Student: What is the starting design, and how does it sit?

Tutor: It is a nanobody against a DUF5678 domain-containing protein. All structures and outcomes here are computed, with no experiment behind them.

The target: MVLQTKTLEERINEDFLWLSKNTPKLQESFQERWVAVVDKKVVGVGDDAKQAYNKAKETCPDKEPLLDFIPKKELLVLIL

The starting nanobody: QVQLVESGGGLVRPGGSLRLSCAASGSISSIDFMGWYRQAPGKQRELVARIFSWGETSYADSVKGRFTISRDNAKNAVYLQMNSLKPEDTAVYYCNAFNGGGTRADYWGQGTQVTVSS

Structure prediction before any mutation:
């Protein structure tokens, strides 16, 4: 039997794609905040990267989260 | 444009030590964390060590107590001191830097070979 585990890179890529697809929804709750994502879930939120990371490590101590900053909605691109 | 350049790899016998260095070329206003990853032949790239801008570190379980990551923030440089090396540590080691502010930026080096062999 071959045990298969996802690498950090594979998990990060999957979570990055998930984050990209869900950014409009995440902006409703987390705009201008840092988020830490594990397995397609926000498991940490903070005003800086440290806060978000520390929160994620409380919930998922054995996994390294994807850290990213959720930008404010960019209205200049949408104004015609 | 930023490029990361690794150095310090080589061939060492089991029980030996190596020190990897990684320096950024170009201007980066801030870096939230830097780290080292490795990829052994036929395996996926895995996190080895990460150091955050606030100084906290994290290590893969397989290297805790043997490897030490450190950072020179002024130079945007990161180092990996590798002690008590084992054949299992044989891999290409990649430097990584991340800035997640208002513009996400994820930088990778081209890698440096570390070979631990009798």
């Amino acid at each position: 039997m071959v045990l298969q585990t996802k690498t950090l890179e594979e998990r990060i890529n999957e979570d990055f794609l998930w984050l990209s697809k869900n950014t409009p929804k995440l902006q409703e709750s987390f705009q201008e905040r840092w988020v830490a994502v594990v397995d397609k879930k926000v498991v940490g939120v903070g005003d800086d990267a440290k806060q978000a990371y520390n929160k994620a490590k409380e919930t998922c101590p054995d996994k390294e989260p994807l850290l990213d900053f959720i930008p404010k909605k960019e209205l200049l691109v949408l104004i015609l | 444009q930023v490029q990361l350049v690794e150095s310090g790899g080589g061939l060492v016998r089991p029980g030996g030590s190596l020190r990897l260095s990684c320096a950024a070329s170009g201007s980066i206003s801030s870096i939230d964390f830097m780290g080292w990853y490795r990829q052994a032949p036929g395996k996926q790239r895995e996190l080895v060590a990460r150091i955050f801008s606030w100084g906290e570190t994290s290590y893969a379980d397989s290297v805790k107590g043997r490897f030490t990551i450190s950072r020179d923030n002024a130079k945007n440089a990161v180092y990996l001191q590798m002690n008590s090396l084992k054949p299992e540590d044989t891999a290409v080691y990649y430097c990584n830097a991340f800035n997640g502010g208002g513009t996400r930026a994820d930088y990778w080096g081209q890698g440096t070979q570390v070979t631990v062999s009798s």

Numbering runs sequentially along each chain, without an antibody scheme. In the binder's CDR2 loop, Phe52 lies against target Tyr53 and Leu67, and Trp54 against target Ala49, Lys50 and Tyr53. Binder Asp32 and Phe98 meet target Trp34, while binder Arg50 and Arg104 form salt bridges with target Glu64 and Asp68, respectively. Each step mutates the parent sequence, the best nanobody so far, and is judged against it.

Student: Take p.Trp54Phe, p.Glu56Gly, p.Ser58Thr and p.Phe98Tyr together. Binder Trp54 and Phe98 sit as you describe, Ser58 touches target Glu64, and Glu56 has no steady partner. Before I order this, is it predicted to hurt binding?

Tutor: Yes, predicted binding suffers, and no reliable pose emerges. A smaller ring at 54 might cover less of the target's helix, but the mutations' effects cannot be separated here.

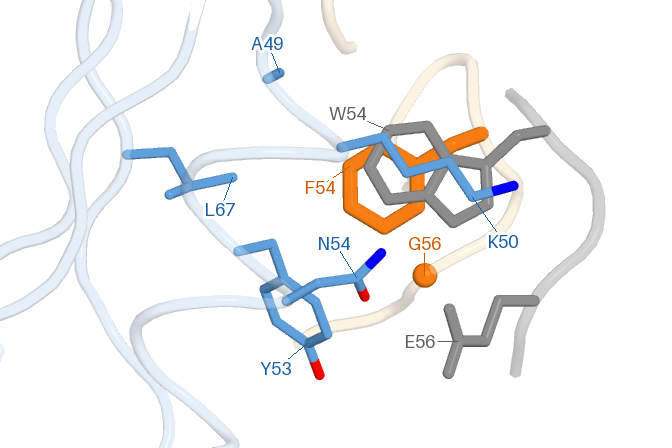
The p.Trp54Phe and p.Glu56Gly sites near target Ala49, Lys50 and Tyr53, with old side chains gray, new ones orange and target residues blue. Only one of the repeated predictions is pictured each time, with dashes for its possible hydrogen bonds; a bond that most other predictions lack is treated as absent in the text.

Student: Binder Tyr59, in CDR2, makes no lasting target contact. Is binding predicted to be better with p.Tyr59Leu?

Tutor: Yes, far better, and this becomes the parent sequence. Leu59 only grazes target Leu8. A smaller nonpolar side chain may suit that neighbor, but so faint a contact hardly explains the gain.

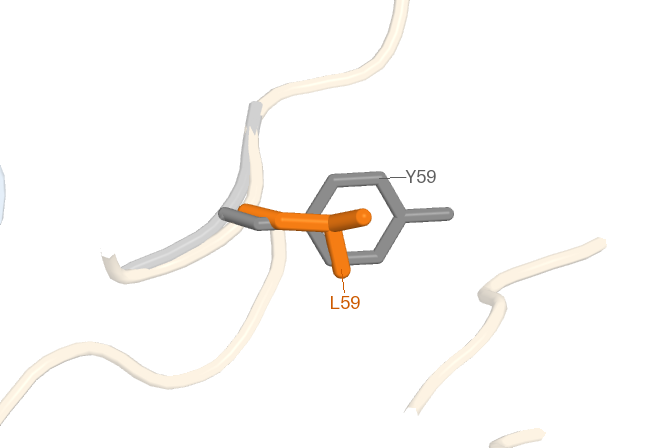
The p.Tyr59Leu site, with the old binder laid onto the new pose.

Student: Binder Asn99, in CDR3, also lacks a steady partner. True or false: p.Asn99Arg changes predicted binding very little.

Tutor: False; it deteriorates sharply, leaving no trustworthy pose. The contacts do not say why a long, positive side chain fares badly in this parent sequence.

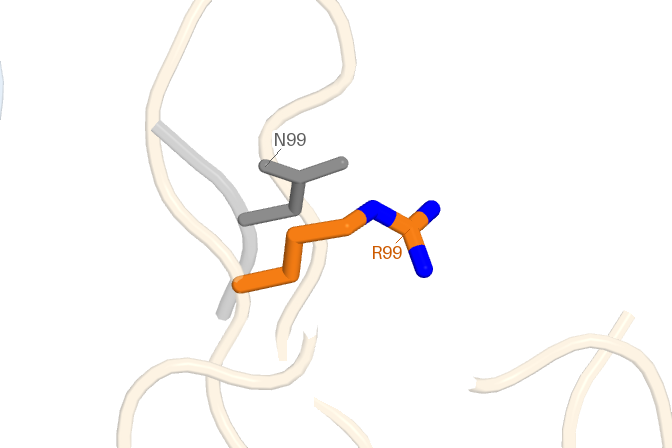
The p.Asn99Arg site, with no target residue close enough to draw.

Student: Binder Phe98, in CDR3, now rests on target Trp34 and Phe69. Would p.Phe98Leu be expected to outcompete the parent sequence?

Tutor: Yes, plausibly it would, and it is carried forward. Leu98 meets target Trp34 and Asp68, while binder Glu56 loses a contact it had gained with target Tyr53. Leucine stays hydrophobic and may fit more easily beside the tryptophan in this setting.

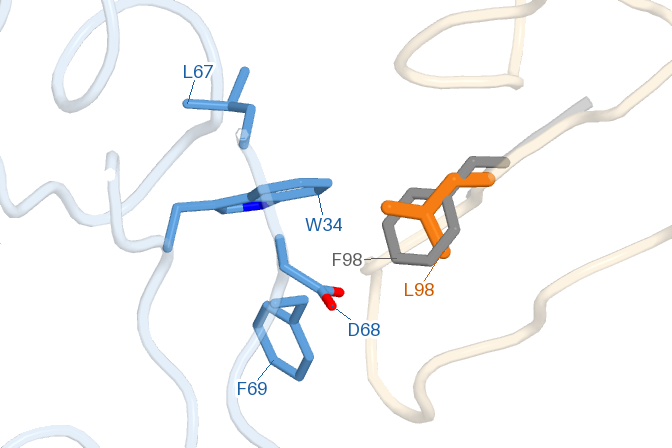
The p.Phe98Leu site beside target Trp34, Leu67, Asp68 and Phe69.

Student: Binder Ser58 now hydrogen-bonds to target Glu64, and Asn99 still has no regular contact. Is p.Ser58Thr with p.Asn99Ser a predicted gain of affinity?

Tutor: Yes, predicted affinity improves, and both are kept. Thr58 packs against target Glu64, while Ser99 finds no partner. Binder Glu56 regains target Tyr53, and binder Leu47 leaves target Leu8. Threonine's extra methyl may help, but neither mutation can take the credit alone.

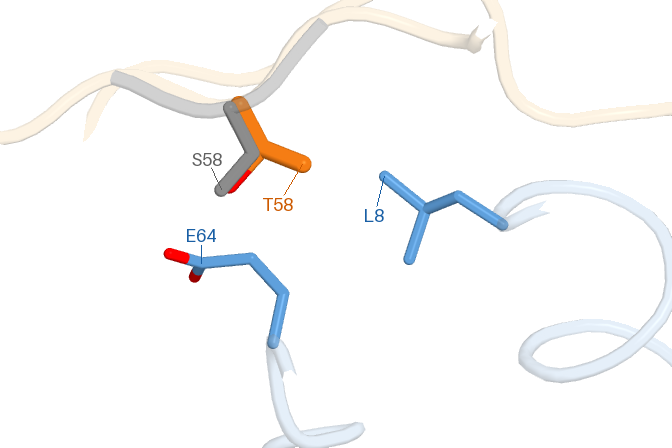
The p.Ser58Thr site near target Leu8 and Glu64.

Student: Next come p.Leu98Phe and p.Ala105Gly. Binder Leu98 touches target Trp34 and Asp68; Ala105, in CDR3, has no stable contact. Before ordering, should I expect weaker binding?

Tutor: Yes, predicted binding suffers badly, with no dependable pose. The pair undoes an earlier gain and may loosen the loop, but this step cannot apportion the loss.

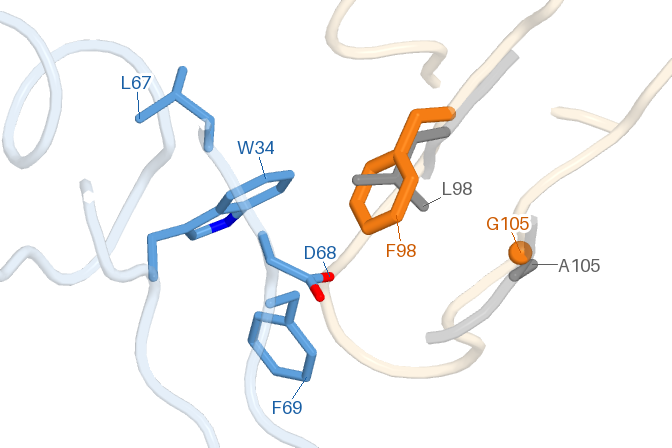
The p.Leu98Phe and p.Ala105Gly sites, with target Trp34, Leu67, Asp68 and Phe69.

Student: Consider p.Asp32Asn, p.Glu56Trp, p.Leu98Lys and p.Gly102Ile. Binder Asp32, in CDR1, now touches target Trp34 and Ala49; Glu56 meets target Tyr53; Leu98 sits as before; and Gly102 brushes target Phe69. Is modelled binding better?

Tutor: No, far worse, and the pose is uncertain. Putting lysine's charge where leucine covered a ring could be costly, though any of these mutations might contribute.

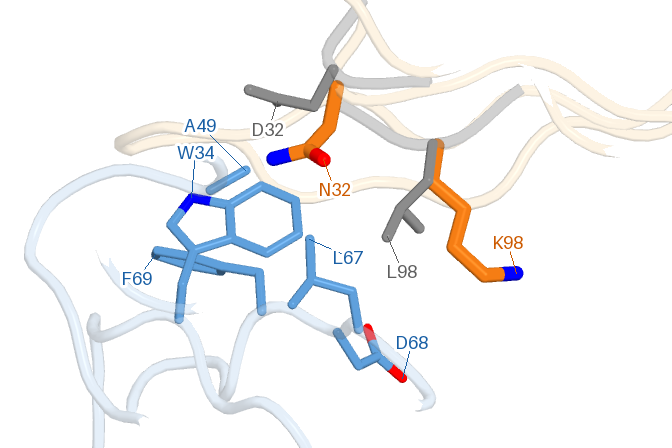
The p.Asp32Asn and p.Leu98Lys sites laid onto the earlier pose, near target Trp34, Ala49 and Asp68.

Student: Now p.Leu98Phe comes with p.Gly102Pro, replacing the binder's leucine on target Trp34 and Asp68 and its glycine near target Phe69. True or false: predicted binding changes very little.

Tutor: True, so the parent sequence stays. Phe98 lies against target Trp34 and Phe69, Pro102 skims that same Phe69, and binder Phe33 loses its contact with target Leu67. Phenylalanine is evidently tolerable here, although proline could be offsetting a cost.

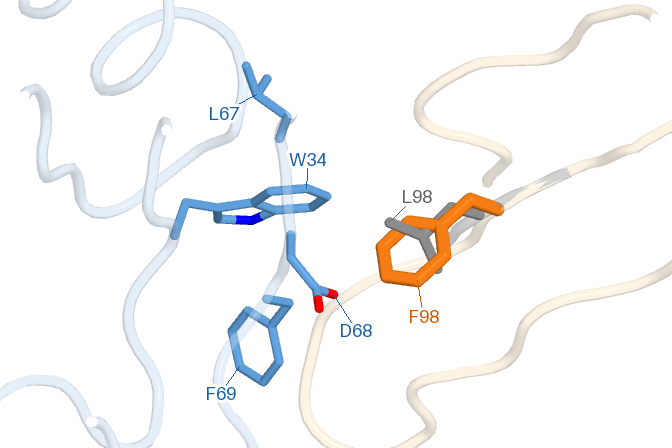
The p.Leu98Phe site beside target Trp34, Leu67, Asp68 and Phe69.

Student: What about p.Ala105Gly alone, at that binder position without a steady partner? Would it be expected to outcompete the parent sequence?

Tutor: No, plausibly it would lose heavily, and no convincing pose appears. This mutation could therefore account for the earlier pair's loss. Glycine permits more backbone motion, which may unsettle neighboring binder Arg104, the partner of target Asp68.

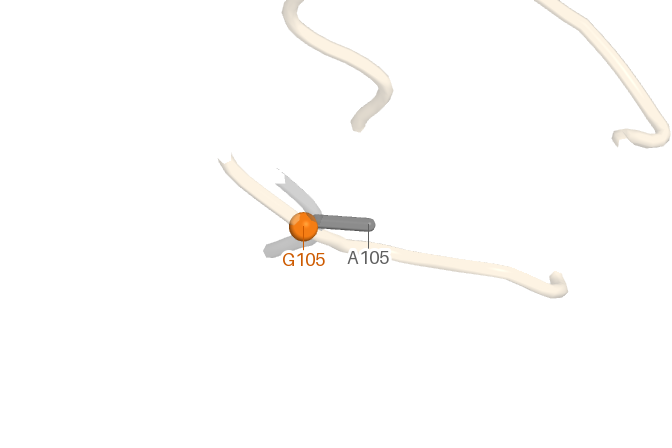
The p.Ala105Gly site, with no target residue close enough to draw.

Student: Binder Ser30, in CDR1, has no consistent target contact. Is p.Ser30Gly a predicted gain of affinity?

Tutor: No, predicted affinity is about unchanged, and it is not adopted. Gly30 has no partner either, and binder Arg104 loses a contact with target Pro71. The serine side chain seems dispensable.

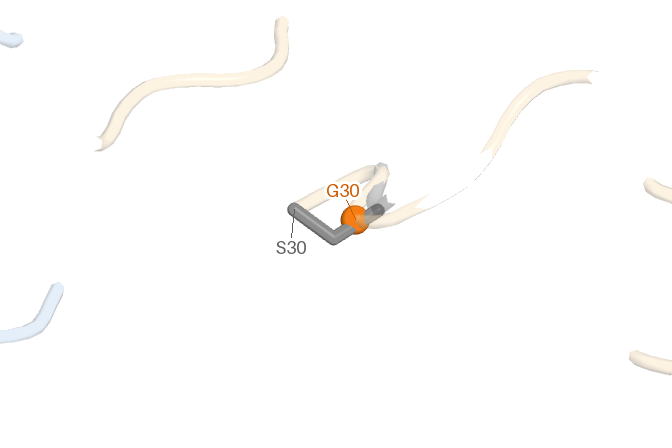
The p.Ser30Gly site, with no target residue close enough to draw.

Student: Binder Gly102 just brushes target Phe69. Before p.Gly102Ala goes on the order sheet, is it predicted to hurt binding?

Tutor: No, it looks essentially neutral, and the parent sequence stands. Ala102 makes no steady contact. Binder Thr58 gains target Leu8, while binder Leu98 and Arg104 lose target Asp68 and Pro71, respectively. Position 102 seems peripheral enough to accept a methyl group.

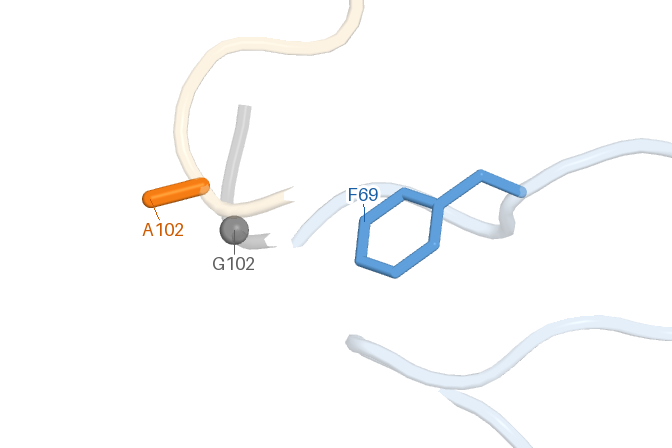
The p.Gly102Ala site near target Phe69.

Student: Binder Gly100, in CDR3, lightly touches target Trp34 and Phe69. Is predicted binding better with p.Gly100Tyr?

Tutor: No, much worse, without a credible pose. There may be no room for a ring so near the target's aromatics, or the loop may need a backbone shape that glycine allows.

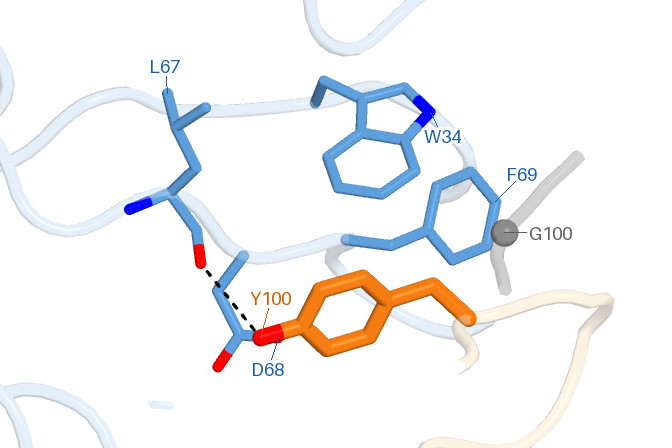
The p.Gly100Tyr site beside target Trp34, Leu67, Asp68 and Phe69.

Student: Take p.Gly100Met with p.Gly102Ile. Both binder glycines skim target Phe69, and Gly100 also reaches target Trp34. True or false: predicted binding changes very little.

Tutor: False; it deteriorates greatly, and the pose is unresolved. That fits the idea that position 100 resists bulk, although the isoleucine may share responsibility.

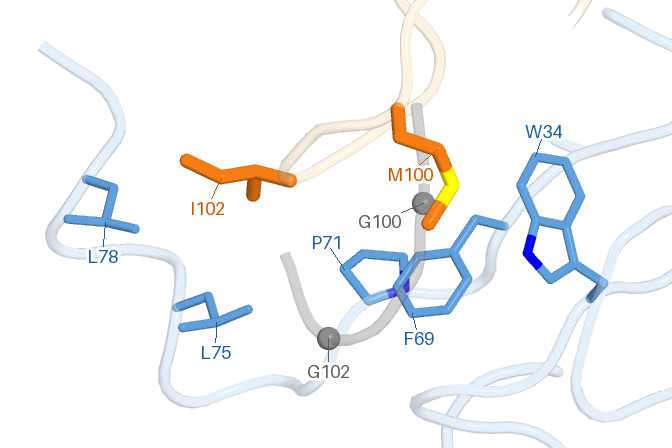
The p.Gly100Met and p.Gly102Ile sites, with target Trp34, Phe69, Pro71, Leu75 and Leu78.

Student: Now p.Asp32Gly, p.Thr58Ala, p.Leu98Ile and p.Gly102Arg. Binder Asp32 and Leu98 share target Trp34, Thr58 meets target Glu64, and Gly102 grazes target Phe69. Would this variant be expected to outcompete the parent sequence?

Tutor: No, plausibly it would lose by a wide margin. Gly32 loses its contacts and Ile98 scarcely reaches target Trp34, while Ala58 and Arg102 keep the old partners. Binder Gln44 loses a hydrogen bond to target Asn13, and binder Arg104 leaves target Pro71. Uncovering the tryptophan is a likely cost, though no mutation is isolated.

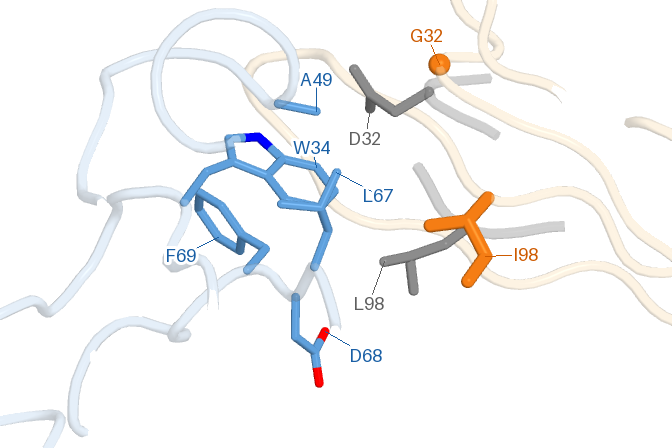
The p.Leu98Ile and p.Asp32Gly sites near target Trp34, Ala49 and Asp68.

Student: Binder Asp32 sits against target Trp34 and Ala49. Is p.Asp32Glu a predicted gain of affinity?

Tutor: No, it greatly reduces predicted affinity, and no firm pose remains. The charge is unchanged, so the extra length is the likely problem.

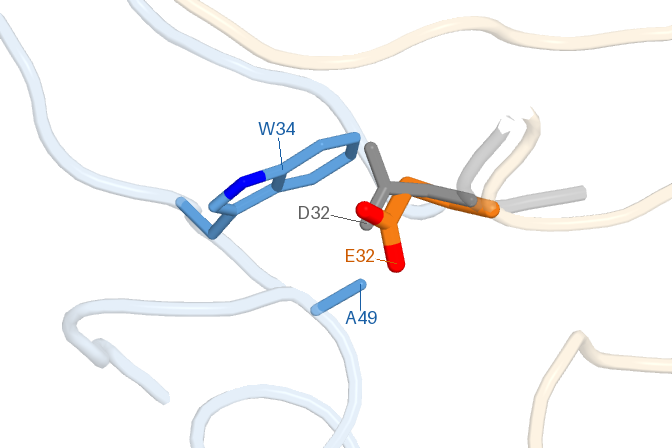
The p.Asp32Glu site beside target Trp34 and Ala49.

Student: Binder Trp54 covers target Ala49, Lys50 and Tyr53. Before I order p.Trp54Phe alone, is it predicted to hurt binding?

Tutor: Yes, predicted binding suffers. Phe54 keeps those partners, but binder Asp32 loses target Ala49. Tryptophan's broader ring probably covers this stretch of helix more fully.

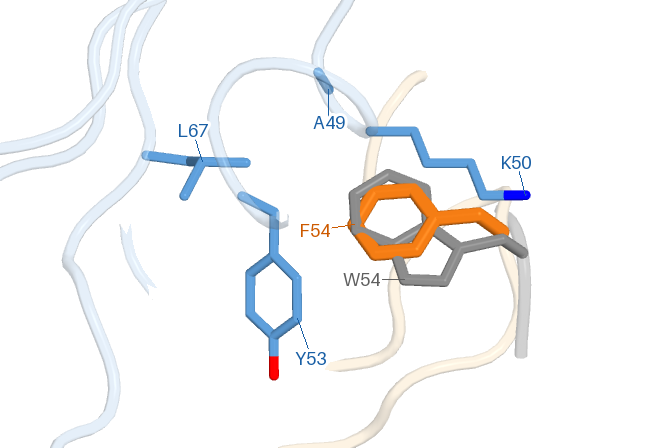
The p.Trp54Phe site beside target Ala49, Lys50, Tyr53 and Leu67.

Student: Returning to binder Asp32, against target Trp34 and Ala49, is modelled binding better with p.Asp32Arg?

Tutor: No, far worse, with no reliable pose. Arginine adds length and reverses the charge. Together with the glutamate result, this suggests a cramped site.

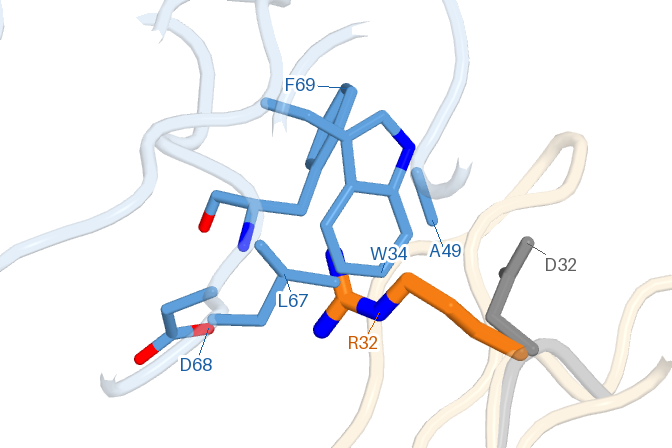
The p.Asp32Arg site laid onto the earlier pose, near target Trp34, Ala49 and Leu67.

Student: Consider p.Ser30Gly, p.Phe33Val, p.Ser99Arg and p.Gly102Pro. Binder Phe33, in CDR1, rests on target Trp34 and Leu67; Gly102 brushes target Phe69; neither serine has a steady partner. True or false: predicted binding changes very little.

Tutor: False; it improves, and this becomes the parent sequence. Gly30, Val33 and Arg99 make no steady contacts, Pro102 grazes target Phe69, and binder Asp32 loses target Ala49. The contacts do not explain the gain; the loops may simply be better shaped. Arginine at 99 fared badly earlier, so its effect appears to depend on the surrounding sequence.

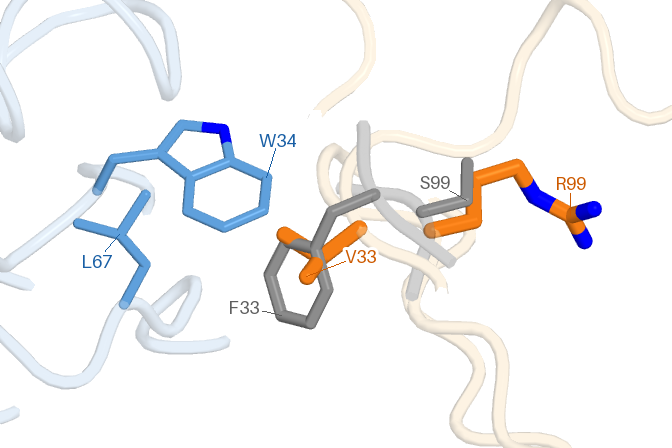
The p.Phe33Val and p.Ser99Arg sites, with target Trp34 and Leu67.

Student: Which design is best overall?

Tutor: That last one, predicted to bind far better than the start, with a confidently modelled interface. It carries p.Ser30Gly, p.Phe33Val, p.Ser58Thr, p.Tyr59Leu, p.Phe98Leu, p.Asn99Arg and p.Gly102Pro.

Its sequence: QVQLVESGGGLVRPGGSLRLSCAASGSISGIDVMGWYRQAPGKQRELVARIFSWGETTLADSVKGRFTISRDNAKNAVYLQMNSLKPEDTAVYYCNALRGGPTRADYWGQGTQVTVSS

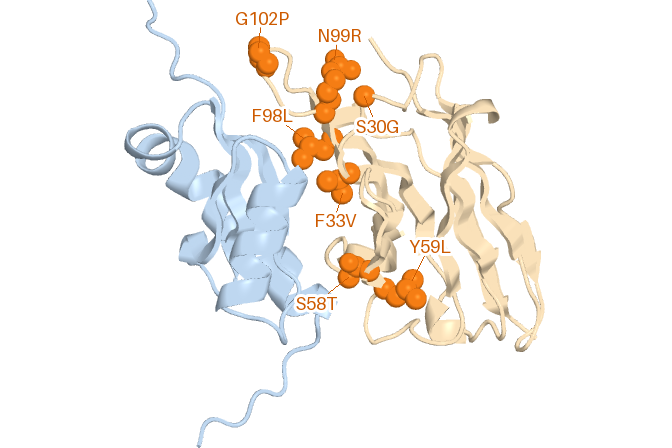
The final complex, with the target pale blue, the binder pale orange and side chains that differ from the start as orange spheres.

Student: So what does this target want from a binder?

Tutor: The predictions favor a covered hydrophobic surface flanked by salt bridges. Target Ala49, Lys50 and Tyr53 suit the broad ring of binder Trp54, with binder Phe52 against target Tyr53 and Leu67. Target Trp34 suits a short aspartate at binder position 32 and leucine at 98, or phenylalanine in some settings.

Binder Arg50 and Arg104 pair with target Glu64 and Asp68, and the binder's framework adds hydrogen bonds: Gln44 to target Asn13, Asp61 to the backbone of target Leu8, and Ser62 to target Glu9. These residues are never mutated, so their importance is inferred from the pose.

The predictions also favor binder Leu59 over tyrosine, along with Gly100 and Ala105, although none makes much contact. They argue against longer side chains at binder position 32, a smaller ring at 54, bulk at 100 and glycine at 105.